# Changing a nanobody against gluconokinase, step by step

The target, gluconokinase: MSKGKSFILMGVSSTGKTSVGTAVAQRLGIKLIDGDDLHPRANIIKMGEGHPLNDEDRAPWLERIRDAAFSLERKSEVGIIVCSALKKNTVI

The starting nanobody, numbered sequentially rather than by an antibody scheme: EVQLVESGGGLVQAGGSLRLSCAASGSISNVNMLGWYRQAPGKQRVVVASISSSGSTHYSNSVKGRFTISRDNAKNTVYLQMNSLKPEDTAVYYCWLLYEDLTLYWGQGTQVTVSS

All structures and effects on binding described here were computed, not measured.

## Step 1: N32R+M33Y

With N32R+M33Y in the binder's CDR1 loop, the modelled interface deteriorated sharply. N32 had rested against target L9, and M33 against target F7 and V78. The changes brought a long, charged side chain and a rigid ring to this hydrophobic surface. The variant could not be placed reliably on the target, and neither change could be blamed separately. Both were dropped.

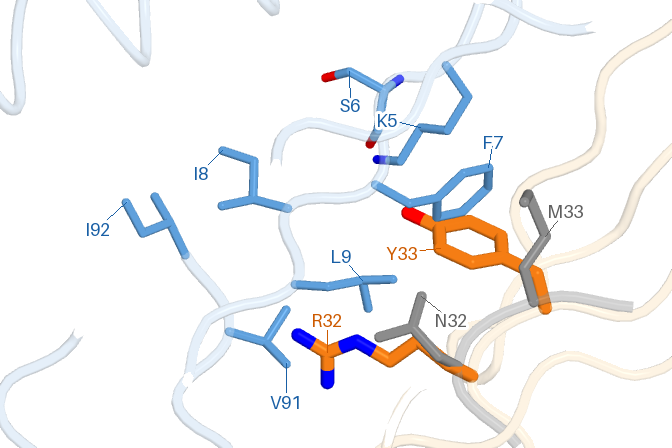
N32R+M33Y laid onto the earlier pose near target F7, I8 and L9, with old side chains gray, new ones orange and target residues blue. The close-ups each come from a single predicted structure, whose polar contacts are dashed; only those that persist from model to model count as bonds in the text.

## Step 2: L102G

L102G, in CDR3 of the starting design, was predicted to impair binding and was discarded. The leucine had packed against target L9 and V20, whereas the glycine variant had no dependable pose. Glycine removes the side chain and loosens the backbone, so lost hydrophobic contact and a floppier loop were both plausible causes.

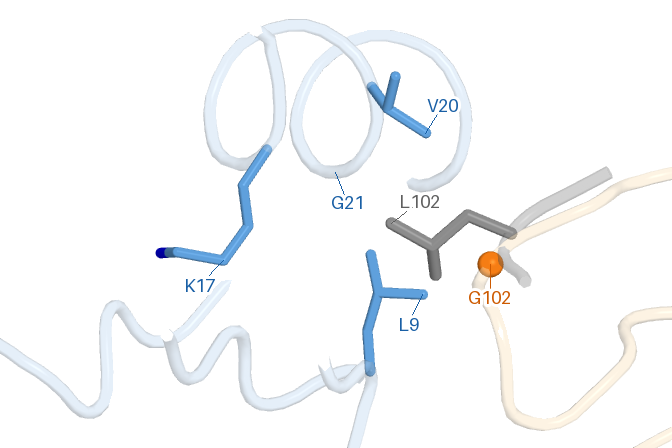
L102G beside target L9, K17, V20 and G21.

## Step 3: N30G+N32R+M33Y

The CDR1 combination N30G+N32R+M33Y left the modelled interface far poorer than that of the starting design. Binder N30 had made no lasting contact with the target, and the variant found no clear binding position. Any flexibility that glycine added evidently did not offset the changes facing target F7 and L9, so the starting design stood.

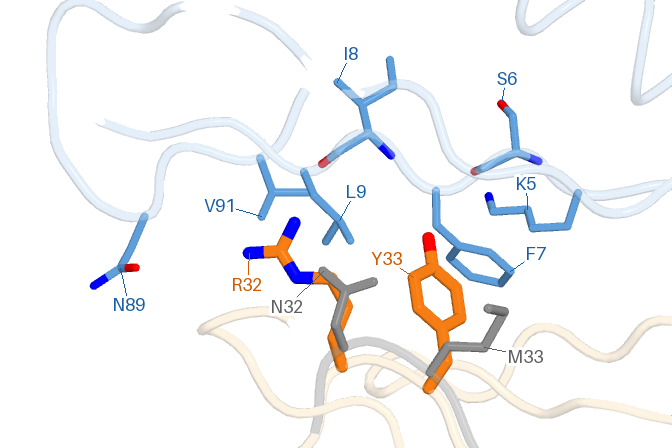
The N32R+M33Y part of the variant, overlaid on the earlier pose near target F7, I8 and L9.

## Step 4: N32L+S56E+D101W

Predicted binding suffered badly with N32L+S56E+D101W, which altered all three CDRs and was not kept. N32 had touched target L9, S56 had lain against target K5, and D101 had lacked a regular partner. Leucine near leucine and glutamate near lysine look compatible, but no trustworthy pose emerged to show what had gone amiss.

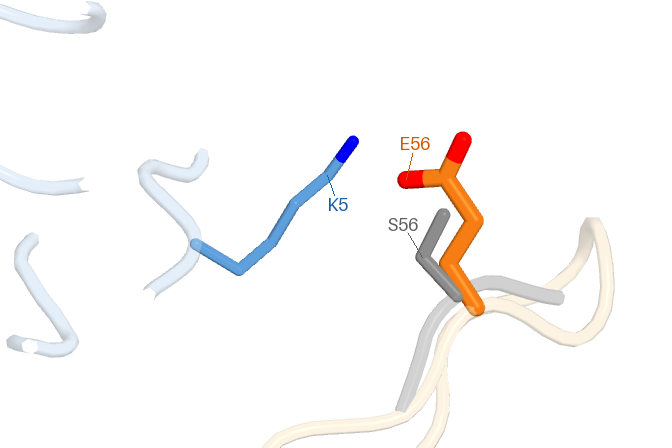
S56E superimposed on the earlier pose beside target K5.

## Step 5: M33V+S52E+L102M

The modelled interface improved greatly with M33V+S52E+L102M. In CDR1, the shorter V33 kept contact with target F7 but gave up V78. In CDR2, S52 had touched F7, whereas E52 lay against target K5 and formed a salt bridge with it. In CDR3, M102 kept the leucine's contact with target V20 and exchanged L9 for V12 and V82, perhaps because an unbranched, flexible side chain could reach farther.

Elsewhere, binder S50 met target F7, binder R45 hydrogen-bonded to the backbone of target Q26, and binder N61 to target S2. The charge pairing and the new packing could both have helped, but their shares were not separable. This became the best design so far.

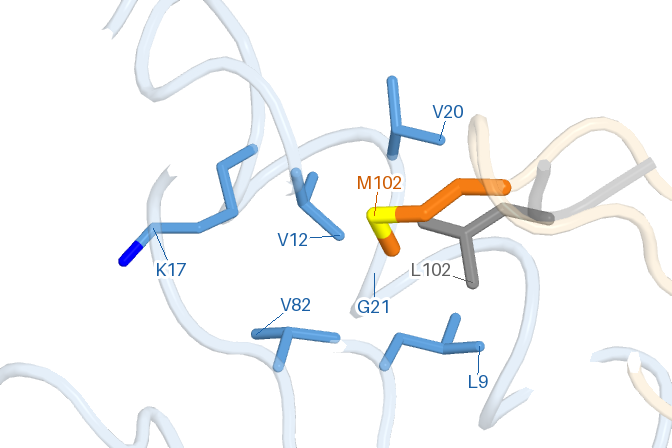
L102M among target L9, V12, K17, V20 and V82.

## Step 6: V33Y

On this new background, V33Y was predicted to impair binding severely. Valine had sat against target F7, and with tyrosine the nanobody had no well-defined placement. The larger ring may have been hard to accommodate as this particular design sat on the target. V33 stayed.

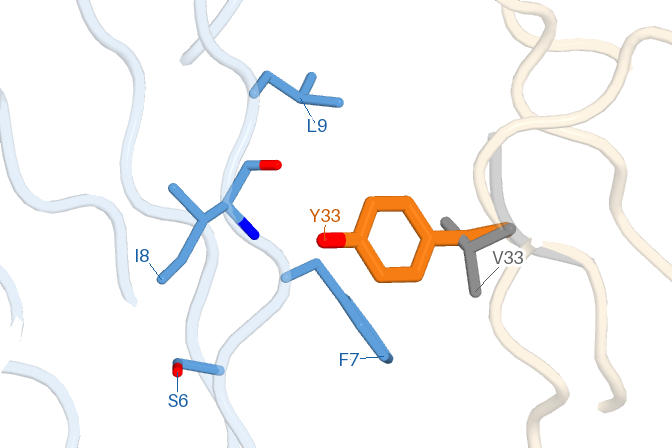
V33Y laid onto the earlier pose alongside target S6, F7, I8 and L9.

## Step 7: Y99F

Y99F, in CDR3, left the modelled interface essentially unchanged. Tyrosine and phenylalanine each only grazed target L9, suggesting that the hydroxyl group that distinguishes them contributed little. The best design so far kept Y99.

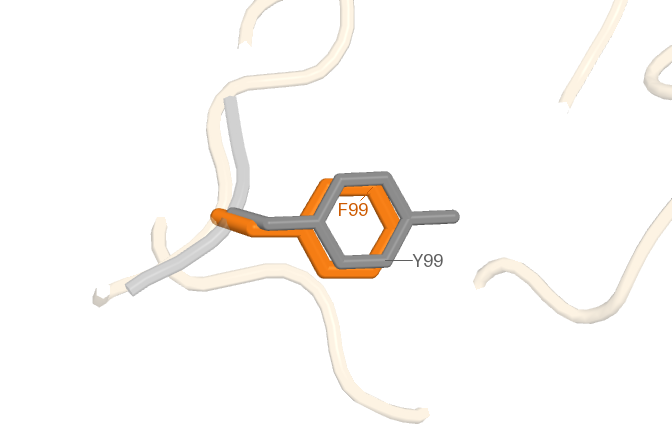
Y99F, with no target residue near enough to be drawn.

## Step 8: S56N+Y59H+L98D

A large deterioration of the modelled interface followed S56N+Y59H+L98D, and the changes were dropped. In CDR2, S56 and Y59 had only brushed target K5 and S2, respectively, while L98 in CDR3 had packed against target L9 and V24. Burying a charged aspartate among hydrophobic side chains is usually costly, which made L98D the likeliest suspect. However, it was not tested alone, and the variant gave no reliable pose.

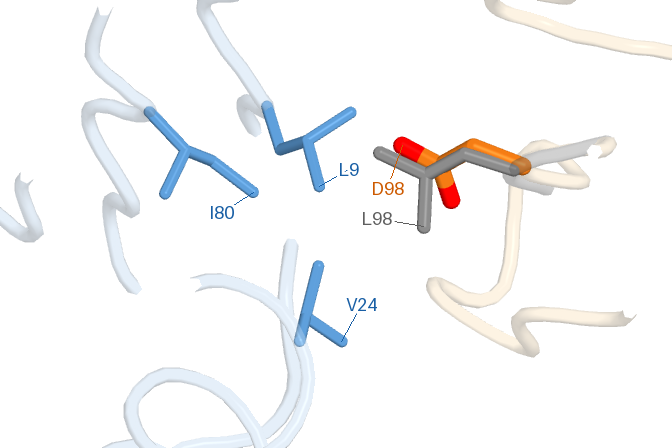
L98D overlaid on the earlier pose near target L9, V24 and I80.

## Step 9: M102I

M102I alone was predicted to impair binding greatly. Methionine had reached target V12, V20 and V82, but the isoleucine variant could not be positioned with confidence. Both residues are hydrophobic and similar in size, so shape probably mattered: isoleucine branches next to the backbone and has less reach. M102 was retained.

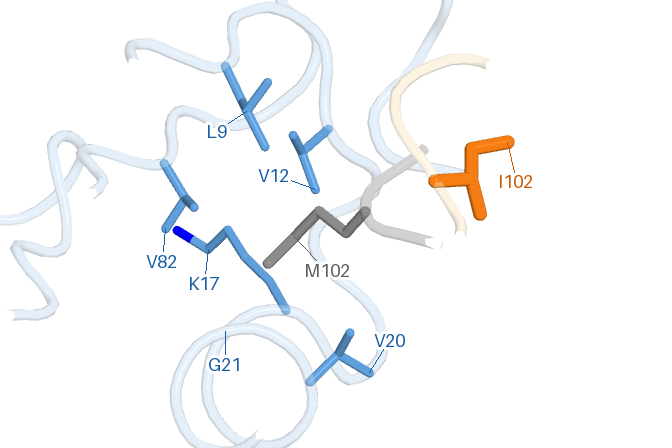
M102I placed on the earlier pose among target V12, V20 and V82.

## Step 10: V33I

The modelled interface deteriorated steeply with V33I, so valine remained. Isoleucine adds just one carbon to the side chain that had touched target F7, yet no convincing pose resulted. The contacts did not explain so large an effect.

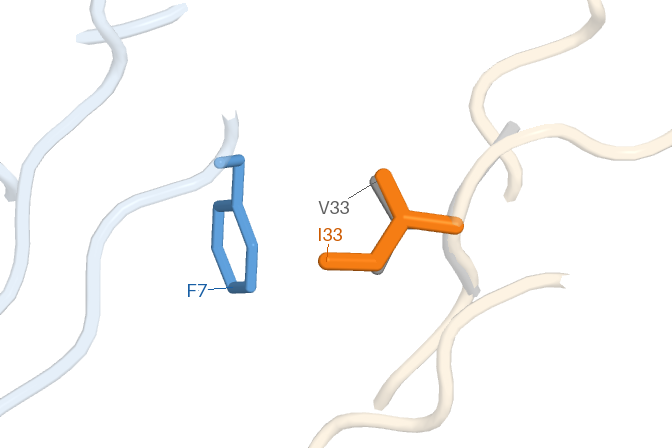
V33I superimposed on the earlier pose next to target F7.

## Step 11: E52S+L98V+Y99H

Together, E52S+L98V+Y99H were predicted to impair binding heavily and were set aside. Serine could not supply the salt bridge from E52 to target K5, and valine shortened a side chain that had met target L9 and V24. Y99 had only skimmed L9. Lost charge pairing and looser packing were reasonable explanations, though the variant's placement was too uncertain to check either.

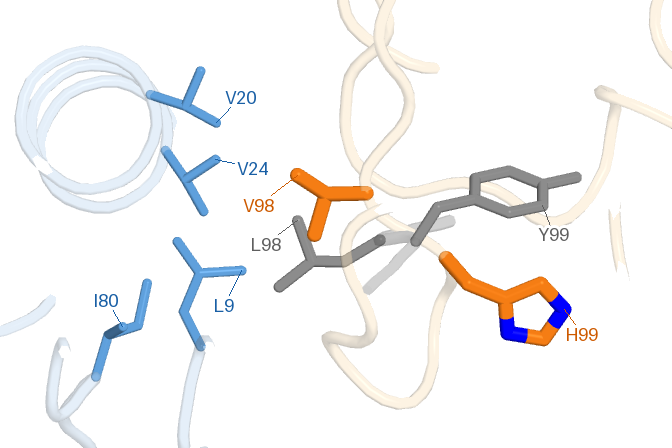
L98V+Y99H with target L9, V20, V24 and I80.

## Step 12: S56D+Y59N

With S56D+Y59N in CDR2, the modelled interface improved. The old residues had made glancing contact with target K5 and S2, and neither replacement touched the target consistently. The gains appeared in CDR3, where binder E100 hydrogen-bonded to the backbone of target M10 and binder M102 added contacts with target L9 and K17.

The effect therefore seemed indirect, perhaps a small shift in how the whole nanobody sat. Both changes were carried forward in the best design so far.

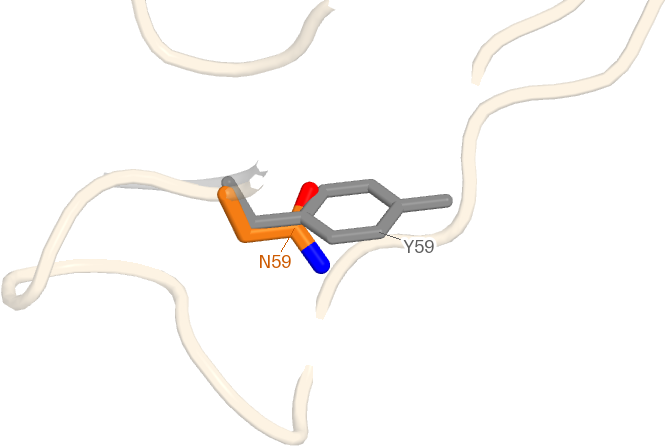
Y59N, with no target residue within drawing distance.

## Step 13: E52D+Y99L

Predicted binding stayed about level with E52D+Y99L, which was not adopted. The shorter aspartate lost the salt bridge and scarcely reached target K5, while L99, like tyrosine, made only marginal contact with target L9. Binder E100 lost its hydrogen bond to target M10, but binder K64 gained one to the backbone of target M1. That gain may have helped balance the losses, and the salt bridge appeared dispensable in this setting.

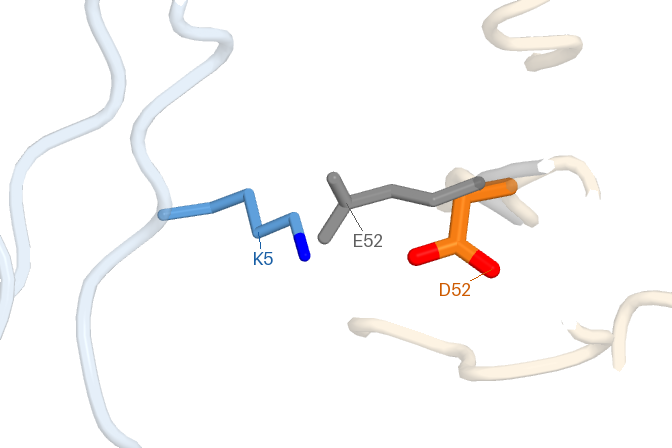
E52D beside target K5.

## Step 14: V33A+S50Q

V33A+S50Q caused the modelled interface to deteriorate drastically, and both changes were discarded. V33 and S50 had each rested on target F7. Alanine might have left a gap beside that ring, or glutamine might have crowded it. Without a credible pose or separate variants, these possibilities could not be told apart.

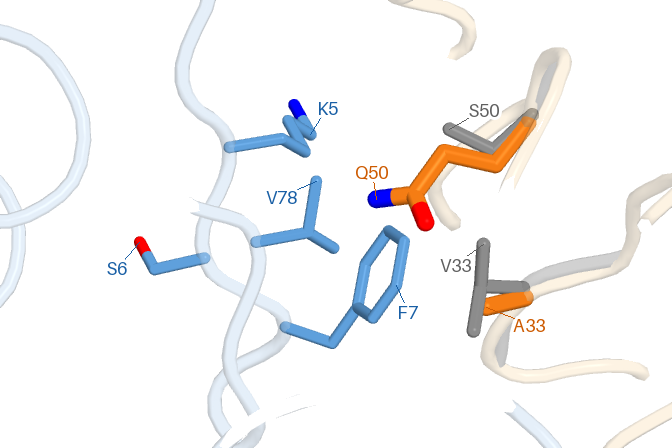
V33A+S50Q laid onto the earlier pose around target K5, F7 and V78.

## Step 15: H58L+N59L+M102N

The set H58L+N59L+M102N was predicted to impair binding by a wide margin. In CDR2, H58 had hydrogen-bonded to the backbone of target K3 and packed against G4 and K5. L58, whose side chain cannot hydrogen-bond, made only faint contacts, although L59 gained a bond from its own backbone to target S2.

In CDR3, N102 kept target L9 but lost V12, K17, V20 and V82. It hydrogen-bonded to the backbone of target M10, while binder E100 stopped doing so. The new polar contacts probably could not repay so much lost packing, and none of the changes was kept.

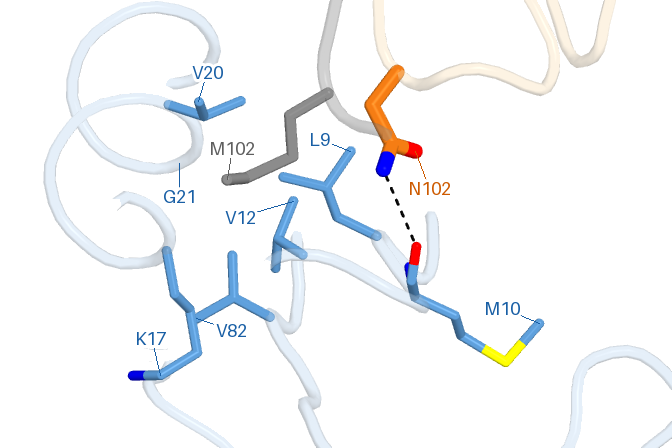
M102N among target L9, M10, V12, V20 and V82.

## Step 16: V33Y

V33Y, now made in the design carrying S56D+Y59N, was predicted to improve binding and was kept. Valine had touched only target F7. Tyrosine packed against both F7 and L9 and hydrogen-bonded to the backbone of target I8, a fitting use of a ring with a polar tip along a strand. Binder E52 stopped packing against target K5 but kept its salt bridge.

The same change had severely impaired predicted binding in step 6, and the two variants differed only by S56D+Y59N. That pair may have seated the nanobody so that tyrosine could fit, although this mechanism was only an inference.

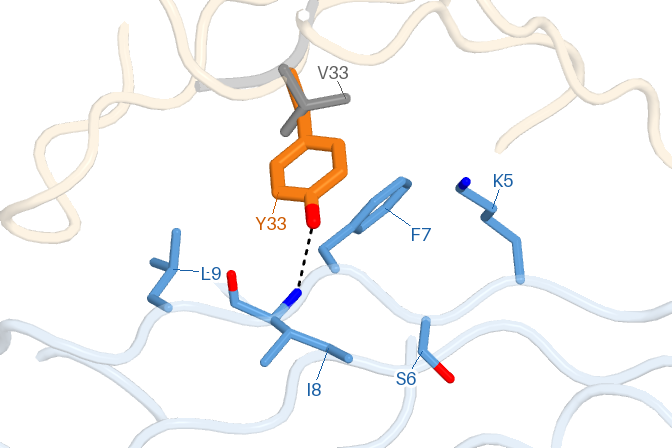
V33Y alongside target K5, S6, F7, I8 and L9.

## The final design: M33Y+S52E+S56D+Y59N+L102M

The best design overall came from step 16 and built on steps 5 and 12. Its modelled interface was confidently placed and greatly improved over the start.

Its sequence: EVQLVESGGGLVQAGGSLRLSCAASGSISNVNYLGWYRQAPGKQRVVVASIESSGDTHNSNSVKGRFTISRDNAKNTVYLQMNSLKPEDTAVYYCWLLYEDMTLYWGQGTQVTVSS

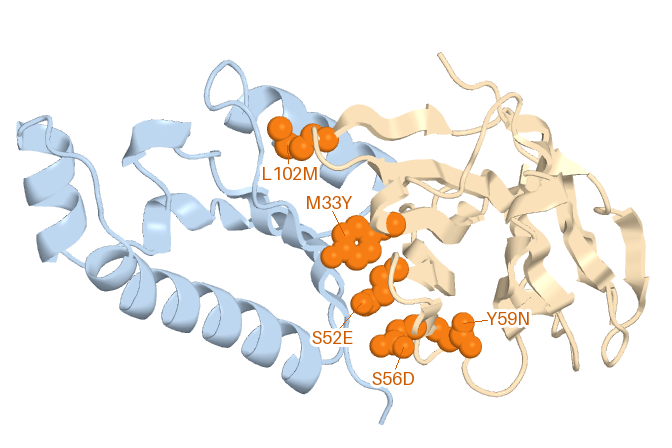
The whole final complex, with the target pale blue, the binder pale orange and the side chains that differ from the start as orange spheres.

## What this target wants from a binder

The predictions favored well-fitted hydrophobic cover of the target's strands and the neighboring helix. At binder position 102, long, flexible methionine did best, reaching target L9, V12, K17, V20 and V82. Leucine at binder 98 also covered L9, and a small serine at 50 lay against target F7. At 33, the predictions favored tyrosine over valine only with D56 and N59 present.

Around this core, they favored polar partners for the target's N-terminal stretch: binder H58 bonded to the K3 backbone, binder N59 and N61 to S2, and binder E52 paired with K5, though that salt bridge seemed replaceable. Binder Y37, R45, V47, W96, L104 and W106 covered the target helix around R27 and L28, but were never varied. Binder position 99 seemed tolerant, accepting phenylalanine or, alongside E52D, leucine.

The predictions argued against glycine or isoleucine at binder 102, and against isoleucine at 33 in the background tested. Less certainly, because the changes came in groups, they disfavored asparagine at 102, a charged or shorter residue at 98, glutamine at 50, leucine at 58, and arginine or leucine at 32. Overall, they favored side chains matched to this surface in shape as well as chemistry, each judged in the context of the rest of the binder.